# Replacing residues in a nanobody against a VOC domain-containing protein

Our target is a bacterial VOC domain-containing protein: MKQPIIGQFCWNELATNDVRKAKDFYAKVLGWEFKEIQSDDMTYTLIRSSDMECGGIWQIPTEQKEHIPPHWMAYILVHDVHETLEKAKKHGAAEVKGVTAAGDMGQFAIIMDPTGAHIAFWEPNNKAAK

Our starting nanobody, numbered sequentially like the target, is: DVQLVESGGGLVQPGGSLRLSCAASGFTSSISIMGWFRQAPGKEREFIGAISLRGGTTYYAVSEKGRFTISRDNSKNTLYLQMNSLRPEDTAVYYCAAGGWEVPGFGAELHYAYWGQGTLVTVSS

Here is the predicted structure of the unmutated complex.
């Protein structure tokens, strides 16, 4: 699979209240397979289709259940999520979620564009350890 | 110039332990994660676990949690996989891989642009 470049869609992620039911549904409808990955305080579900990862599934925290409806979220790769978020706001976007770290992987922000649609921006943490 | 060389594979009895090494060189500033994968004959390559080079956070396939431990020696630029309680189904070629966090999914193979040649582990009585 070709790696995404700046400005391209890079990931798709289902936020759901019931990961088990979602897995069962998409396995039956699309033949998707799944792998669970554990890091410290969370389990993440990878979606695999035809031997390729094509997205993820994430459990909506119980405390946020009443405020976040289940949804699919698209991610766009950006160079600097702070700069992209501020530029988006200057051009009429509403900030839905400010810049938020995703462990050691990188950081994201979520906006609502001027037409009312949600999208996430992703900045990987690619700084070399050495 | 990125090079990854696995070593430490071999024949081991069920219940035994083995430590694999991956010597790394030629890393660029874009390399931020290293991981271990394996491929058994006739099966798809599967993720075992990974370590973030910046914060040292480790990630494991749920199926492998508790038996396998990933660690890194920064001074030698070497990644290790400690495998305990080995079973015949652990027989596979084990690969070291490196890349960056290009997507937000944990464990995604898409992160890894660079791969070693592999080292064979055979678990047999």
């Amino acid at each position: 699979m070709k790696q995404p470049i700046i400005g391209q869609f890079c990931w798709n992620e289902l936020a759901t209240n019931d990961v088990r039911k979602a897995k069962d549904f998409y396995a039956k409808v699309l033949g998707w397979e799944f792998k669970e990955i554990q890091s410290d305080d969370m389990t993440y579900t990878l979606i695999r289709s035809s031997d390729m990862e094509c997205g993820g599934i994430w459990q909506i925290p119980t405390e946020q259940k009443e405020h976040i409806p289940p949804h699919w979220m698209a991610y766009i790769l950006v160079h600097d999520v702070h700069e992209t978020l501020e530029k988006a706001k200057k051009h009429g976007a509403a900030e839905v979620k400010g810049v938020t770290a995703a462990g050691d992987m990188g950081q994201f922000a979520i906006i609502m564009d001027p037409t009312g649609a949600h999208i996430a921006f992703w900045e990987p943490n690619n700084k070399a350890a050495k | 110039d990125v090079q990854l060389v696995e070593s430490g594979g071999g024949l081991v009895q069920p219940g035994g332990s083995l430590r694999l090494s991956c010597a790394a060189s030629g890393f660029t500033s874009s390399i931020s994660i290293m991981g271990w994968f394996r491929q058994a004959p006739g099966k798809e390559r599967e993720f075992i676990g990974a370590i973030s080079l910046r914060g040292g956070t480790t990630y494991y396939a749920v199926s492998e949690k508790g038996r396998f431990t990933i660690s890194r020696d920064n001074s030698k630029n070497t990644l290790y996989l400690q495998m305990n309680s080995l079973r015949p189904e652990d027989t596979a070629v084990y690969y070291c891989a490196a890349g960056g966090w290009e997507v937000p999914g944990f464990g995604a193979e898409l992160h890894y642009a660079y791969w070693g040649q592999g080292t064979l582990v055979t678990v047999s009585s």

Every structure and binding effect we discuss is computed, with none measured.

## G105W

We begin in the binder's CDR3, replacing G105 with tryptophan. The glycine only grazes target W11, Y44 and M105. If this replacement were made, binding would probably be compromised, according to the prediction.

The variant has no reliable pose, so we can only infer that so large a ring lacks room here. The starting design remains our template, the best design so far.

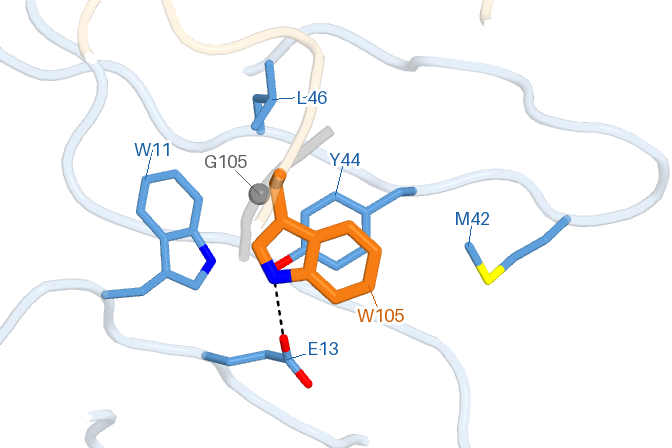
Here is G105W, old side chain gray and new orange, with target W11, E13, M42, Y44 and L46 in blue. Only one of the repeated predictions is pictured each time, with dashes for its possible hydrogen bonds; a bond that most other predictions lack is treated as absent in the text.

## S32K and V103M

This variant pairs S32K in CDR1 with V103M in CDR3. The serine brushes target N125 and N126, while the valine rests against target C10 and W11. Swapping in both is predicted to leave us with a weaker binder.

K32 reaches target N126, and M103 keeps target W11 but loses C10. Elsewhere, binder E46 gains a salt bridge to target K35, and binder T57 loses its hydrogen bond to target D104. Either replacement could be responsible, and we keep neither.

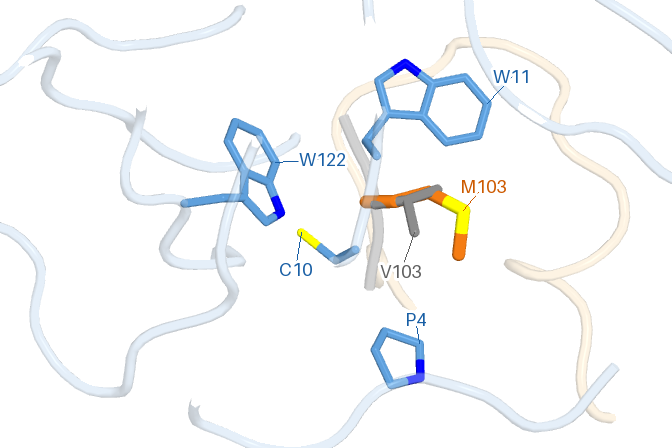
We see V103M beside target P4, C10, W11 and W122.

## P104M and A113H

Now take P104M and A113H, both in CDR3. The proline sits among the aromatic rings of target W11, Y75 and W122, and the alanine scarcely meets target Q3. Relative to the template, the pair makes a poorer predicted binder.

No dependable pose emerges. A flexible methionine may fit those rings less well than a compact proline, but we cannot separate its effect from the histidine's. The template stands.

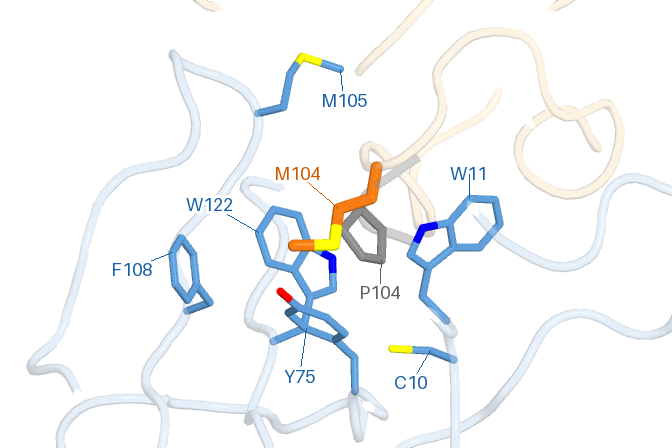
P104M appears among target C10, W11, Y75, M105, F108 and W122.

## S32T

Back in CDR1, S32T adds a methyl group to the serine that skims target N125 and N126. Carrying it, the modelled complex appears about as stable as the template's.

T32 lies against target N126, and binder E46 pairs with target K35, but binder E102 loses its hydrogen bond to target N126. The gains and the loss may cancel. We stay with serine.

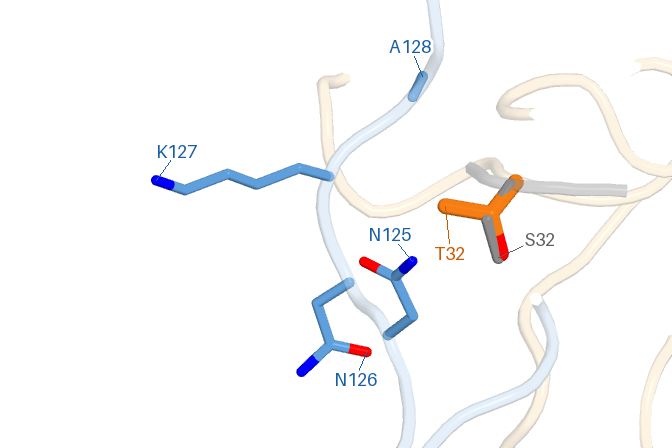
This view shows S32T with target N125, N126, K127 and A128.

## V103Y and P104Y

Next come adjacent tyrosines in CDR3, V103Y and P104Y. The valine contacts target C10 and W11, and the proline contacts target W11, Y75 and W122. The computed verdict is a large regression from the template.

The variant cannot be placed with confidence. Aromatic partners might seem to invite more rings, but two bulky side chains probably crowd this patch, and removing proline may also loosen the loop. Neither goes forward.

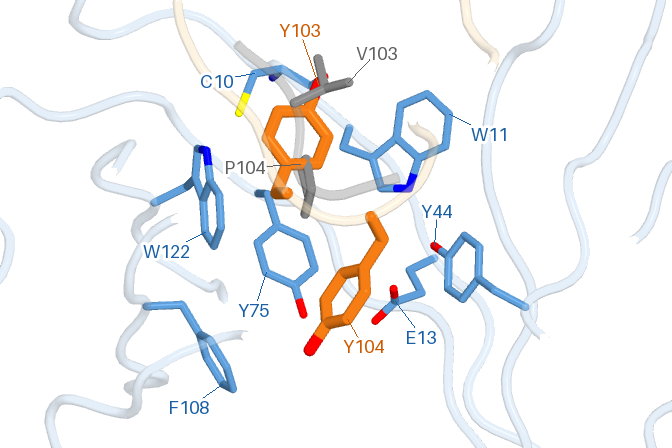
P104Y and V103Y are drawn with target C10, W11, E13, Y44, Y75, F108 and W122.

## E102L

With E102L, we replace a CDR3 glutamate that hydrogen-bonds to target N126. If we made this replacement, we would expect binding to improve.

L102 settles against target Q3 and P4, and its backbone hydrogen-bonds to target W122. The salt bridge from binder E46 to target K35 appears too, although we have seen it in variants that bring no benefit. The likelier explanation is that a nonpolar side chain suits the surface around target P4 better than a charge does. This variant becomes the template.

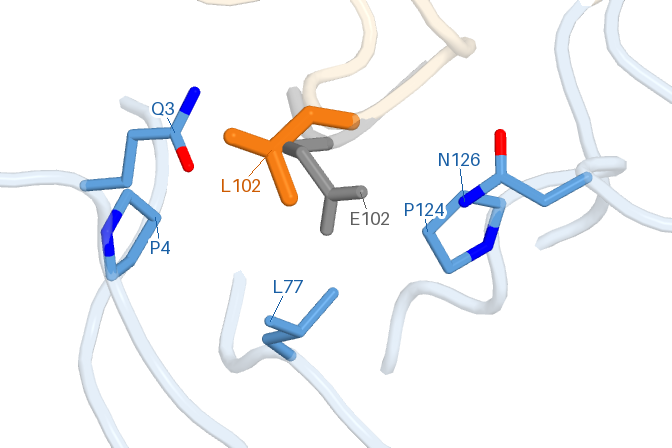
We see E102L near target Q3, P4, L77, P124 and N126.

## V103G

V103G removes the CDR3 side chain that leans on target C10 and W11. Swapping in glycine is predicted to leave an about equally good binder.

G103 makes only faint contact with target W122. Meanwhile, binder G55 gains a backbone hydrogen bond to target D104, binder L110 meets target P4, and binder W101 trades contacts with target D104 and N126 for a backbone bond to target W122. These adjustments may offset the lost packing. The template keeps valine.

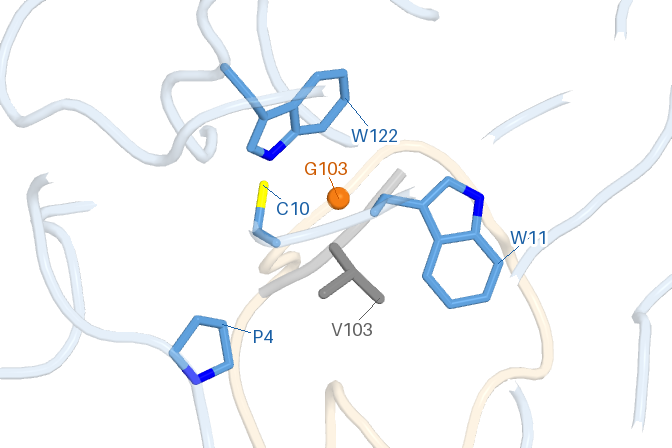
Here V103G is shown with target P4, C10, W11 and W122.

## S30N and L102Y

Consider S30N in CDR1 together with L102Y in CDR3. The serine hardly reaches target N126, while the leucine lies on target Q3 and P4. Relative to the template, the modelled variant is a roughly equivalent binder.

N30 stays peripheral. Y102 retains target Q3 and the backbone bond to target W122, but gives up target P4. New hydrogen bonds from binder S32 and R54 to the target's tail may compensate. We carry neither replacement forward.

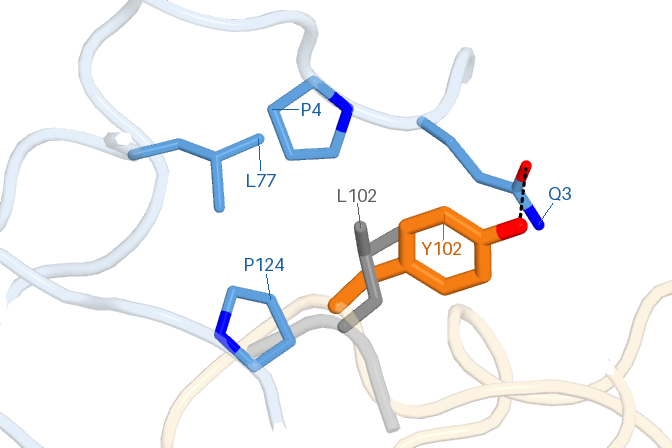
L102Y appears beside target Q3, P4, L77 and P124.

## W101M

W101M replaces a CDR3 tryptophan that spreads across target D104, M105 and N125. Its side chain hydrogen-bonds to the backbone of target D104, and its own backbone bonds to target N126. With methionine, the computed complex looks less stable than the template's.

M101 holds on to target M105 alone. Methionine has neither the broad face nor the ring NH of tryptophan, which plausibly explains the loss. Tryptophan stays.

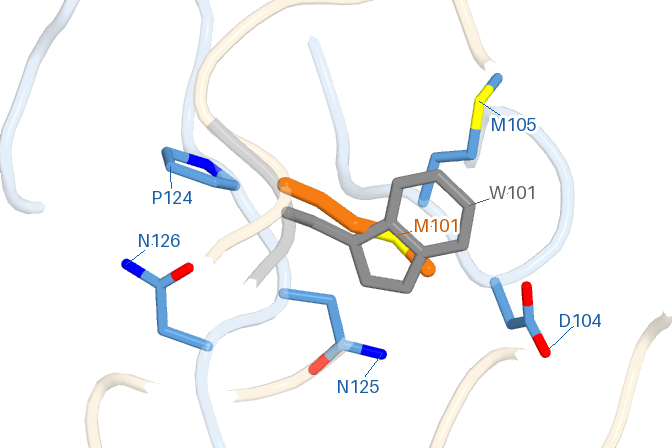
This is W101M with target D104, M105, P124, N125 and N126.

## G107L

Further along CDR3, G107L replaces a glycine in glancing contact with target I37, L46 and E53. The prediction here is essentially no change from the template.

L107 rests on target I37, a reasonable hydrophobic match. However, hydrogen bonds rearrange, binder Y60 loses its backbone pairing with target Q38, and binder E46 loses its salt bridge. The added packing may simply be paid for elsewhere, and we retain glycine.

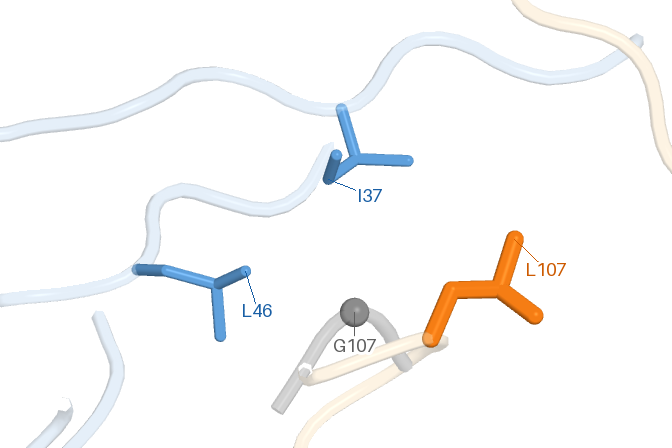
G107L is drawn next to target I37 and L46.

## R54H

Turning to CDR2, R54H replaces an arginine that just skirts target A129. If this replacement were made, predicted binding would be largely untouched.

H54 lies against target A129, and binder S29 meets target A128. Both target residues belong to a possibly mobile tail, where a little extra packing may be worth little. The template is unchanged.

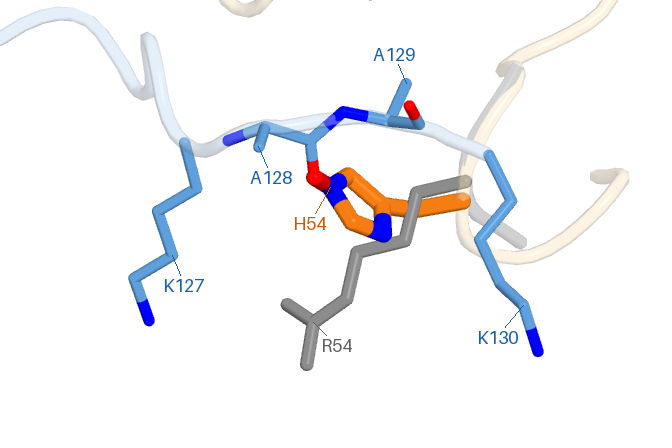
We see R54H alongside target K127, A128, A129 and K130.

## G105A and A108S

This variant combines G105A and A108S in CDR3. The glycine lightly touches target W11, Y44, L46 and M105, and the alanine sits against target W11. Swapping in the pair is expected to give a stronger binder.

A105 now nestles against target W11 and Y44, while S108 hydrogen-bonds to target E53. Binder S32 also bonds to target N126. A methyl group seems to fill a space too small for tryptophan, and a hydroxyl suits the target's carboxylate, though we cannot divide the credit. Both enter the template.

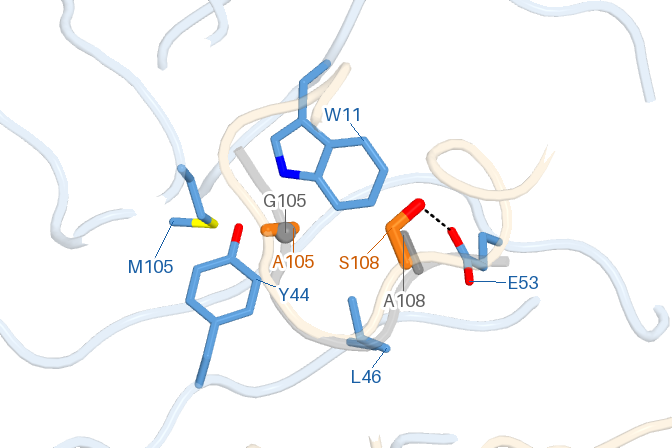
G105A and A108S appear with target W11, Y44, L46, E53 and M105.

## F106P

F106P replaces a CDR3 phenylalanine that covers target I37, Q38, S39, Y44 and M105. Relative to the template, proline makes a better predicted binder.

P106 preserves the contacts with hydrophobic target I37, Y44 and M105, shedding only the polar partners. Binder S29 also gains a backbone pairing with target A128. Proline may hold the loop in a favorable shape, something the contacts alone cannot establish. We adopt this variant as the template.

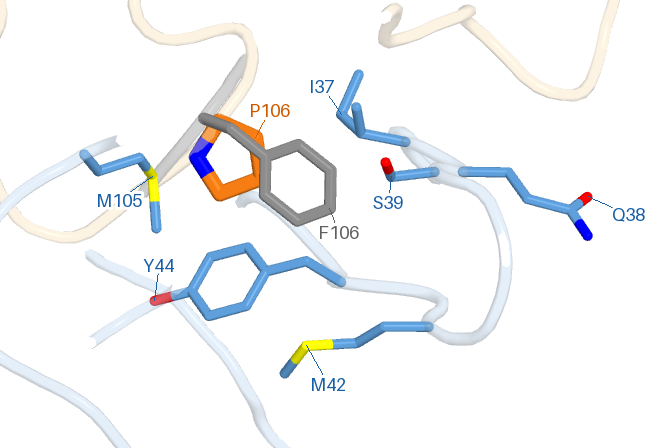
Here is F106P among target I37, Q38, S39, M42, Y44 and M105.

## R54N and P104A

Now we pair R54N in CDR2 with P104A in CDR3. The arginine grazes target N125, K127 and A129, and the proline fits against target W11, Y75 and W122. Carrying both replacements, the modelled complex appears far less stable than the template's.

N54 hydrogen-bonds to the backbone of target N125 and touches target A128, which loses its bond to binder S29. A104 keeps target Y75 and W122 but loses W11. Losing proline's packing and rigidity is a plausible cause, though this variant does not isolate it. We keep neither.

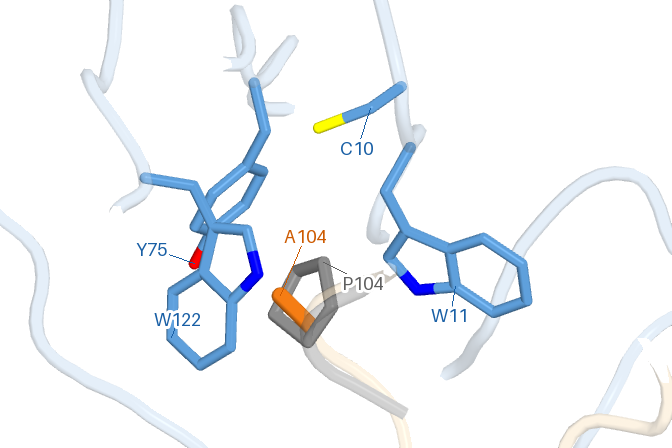
P104A is shown with target C10, W11, Y75 and W122.

## P104E

P104E replaces only that proline, in its seat among target W11, Y75 and W122. The computed result is a large step back from the template.

E104 hydrogen-bonds to target Y75 and contacts target A102 and W122, but it loses target W11 and approaches the negatively charged target E13. Repulsion and the cost of burying a charge probably add to the loss of proline's shape, a loss shared by every variant at this position. Proline stays.

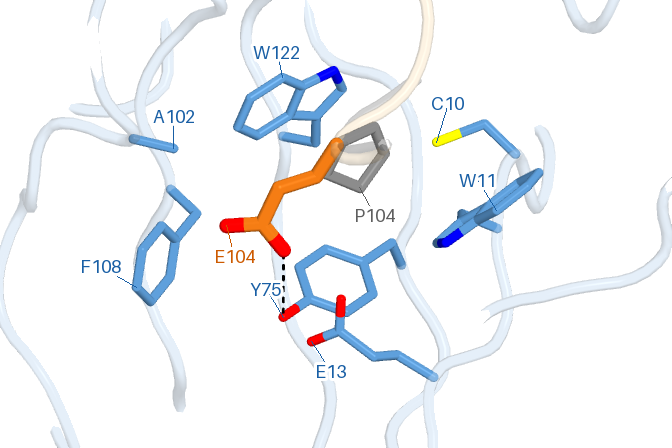
We see P104E with target C10, W11, E13, Y75, A102, F108 and W122.

## E102L, G105A, F106P and A108S together

Our best design carries these four replacements. It is predicted to bind far better than the start, with a confidently modelled interface.

Its sequence is: DVQLVESGGGLVQPGGSLRLSCAASGFTSSISIMGWFRQAPGKEREFIGAISLRGGTTYYAVSEKGRFTISRDNSKNTLYLQMNSLRPEDTAVYYCAAGGWLVPAPGSELHYAYWGQGTLVTVSS

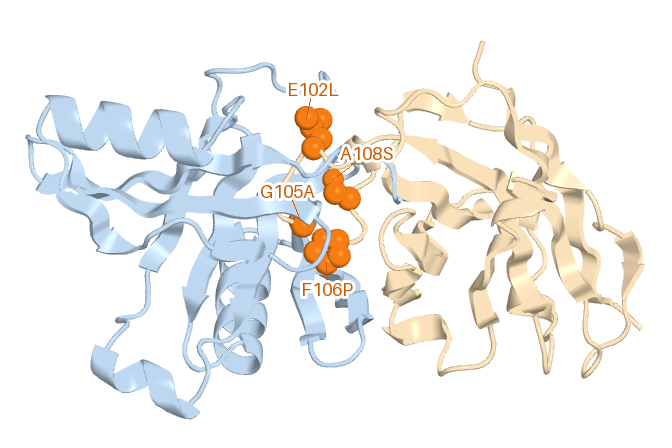
The whole complex shows the target in pale blue, the binder in pale orange, and the replaced side chains as orange spheres.

So what does this target want? The predictions favor a binder whose CDR3 lays compact, mostly nonpolar side chains against target W11, Y44, Y75, M105 and W122. That means proline at binder positions 104 and 106, and alanine at 105 together with a serine at 108 that bonds to target E53. Beside them, the binder does best with a broad tryptophan at 101 and an uncharged packing residue such as leucine at 102.

The binder's framework adds backbone pairing through Y60 and V62 and salt bridges through E44 and E46, although no variant tests these. Binder positions 32, 54, 103 and 107 each tolerate a replacement without predicted gain.

The predictions argue against a large ring at binder position 105, trading W101 for methionine, and giving up P104, particularly for a negative charge beside target E13.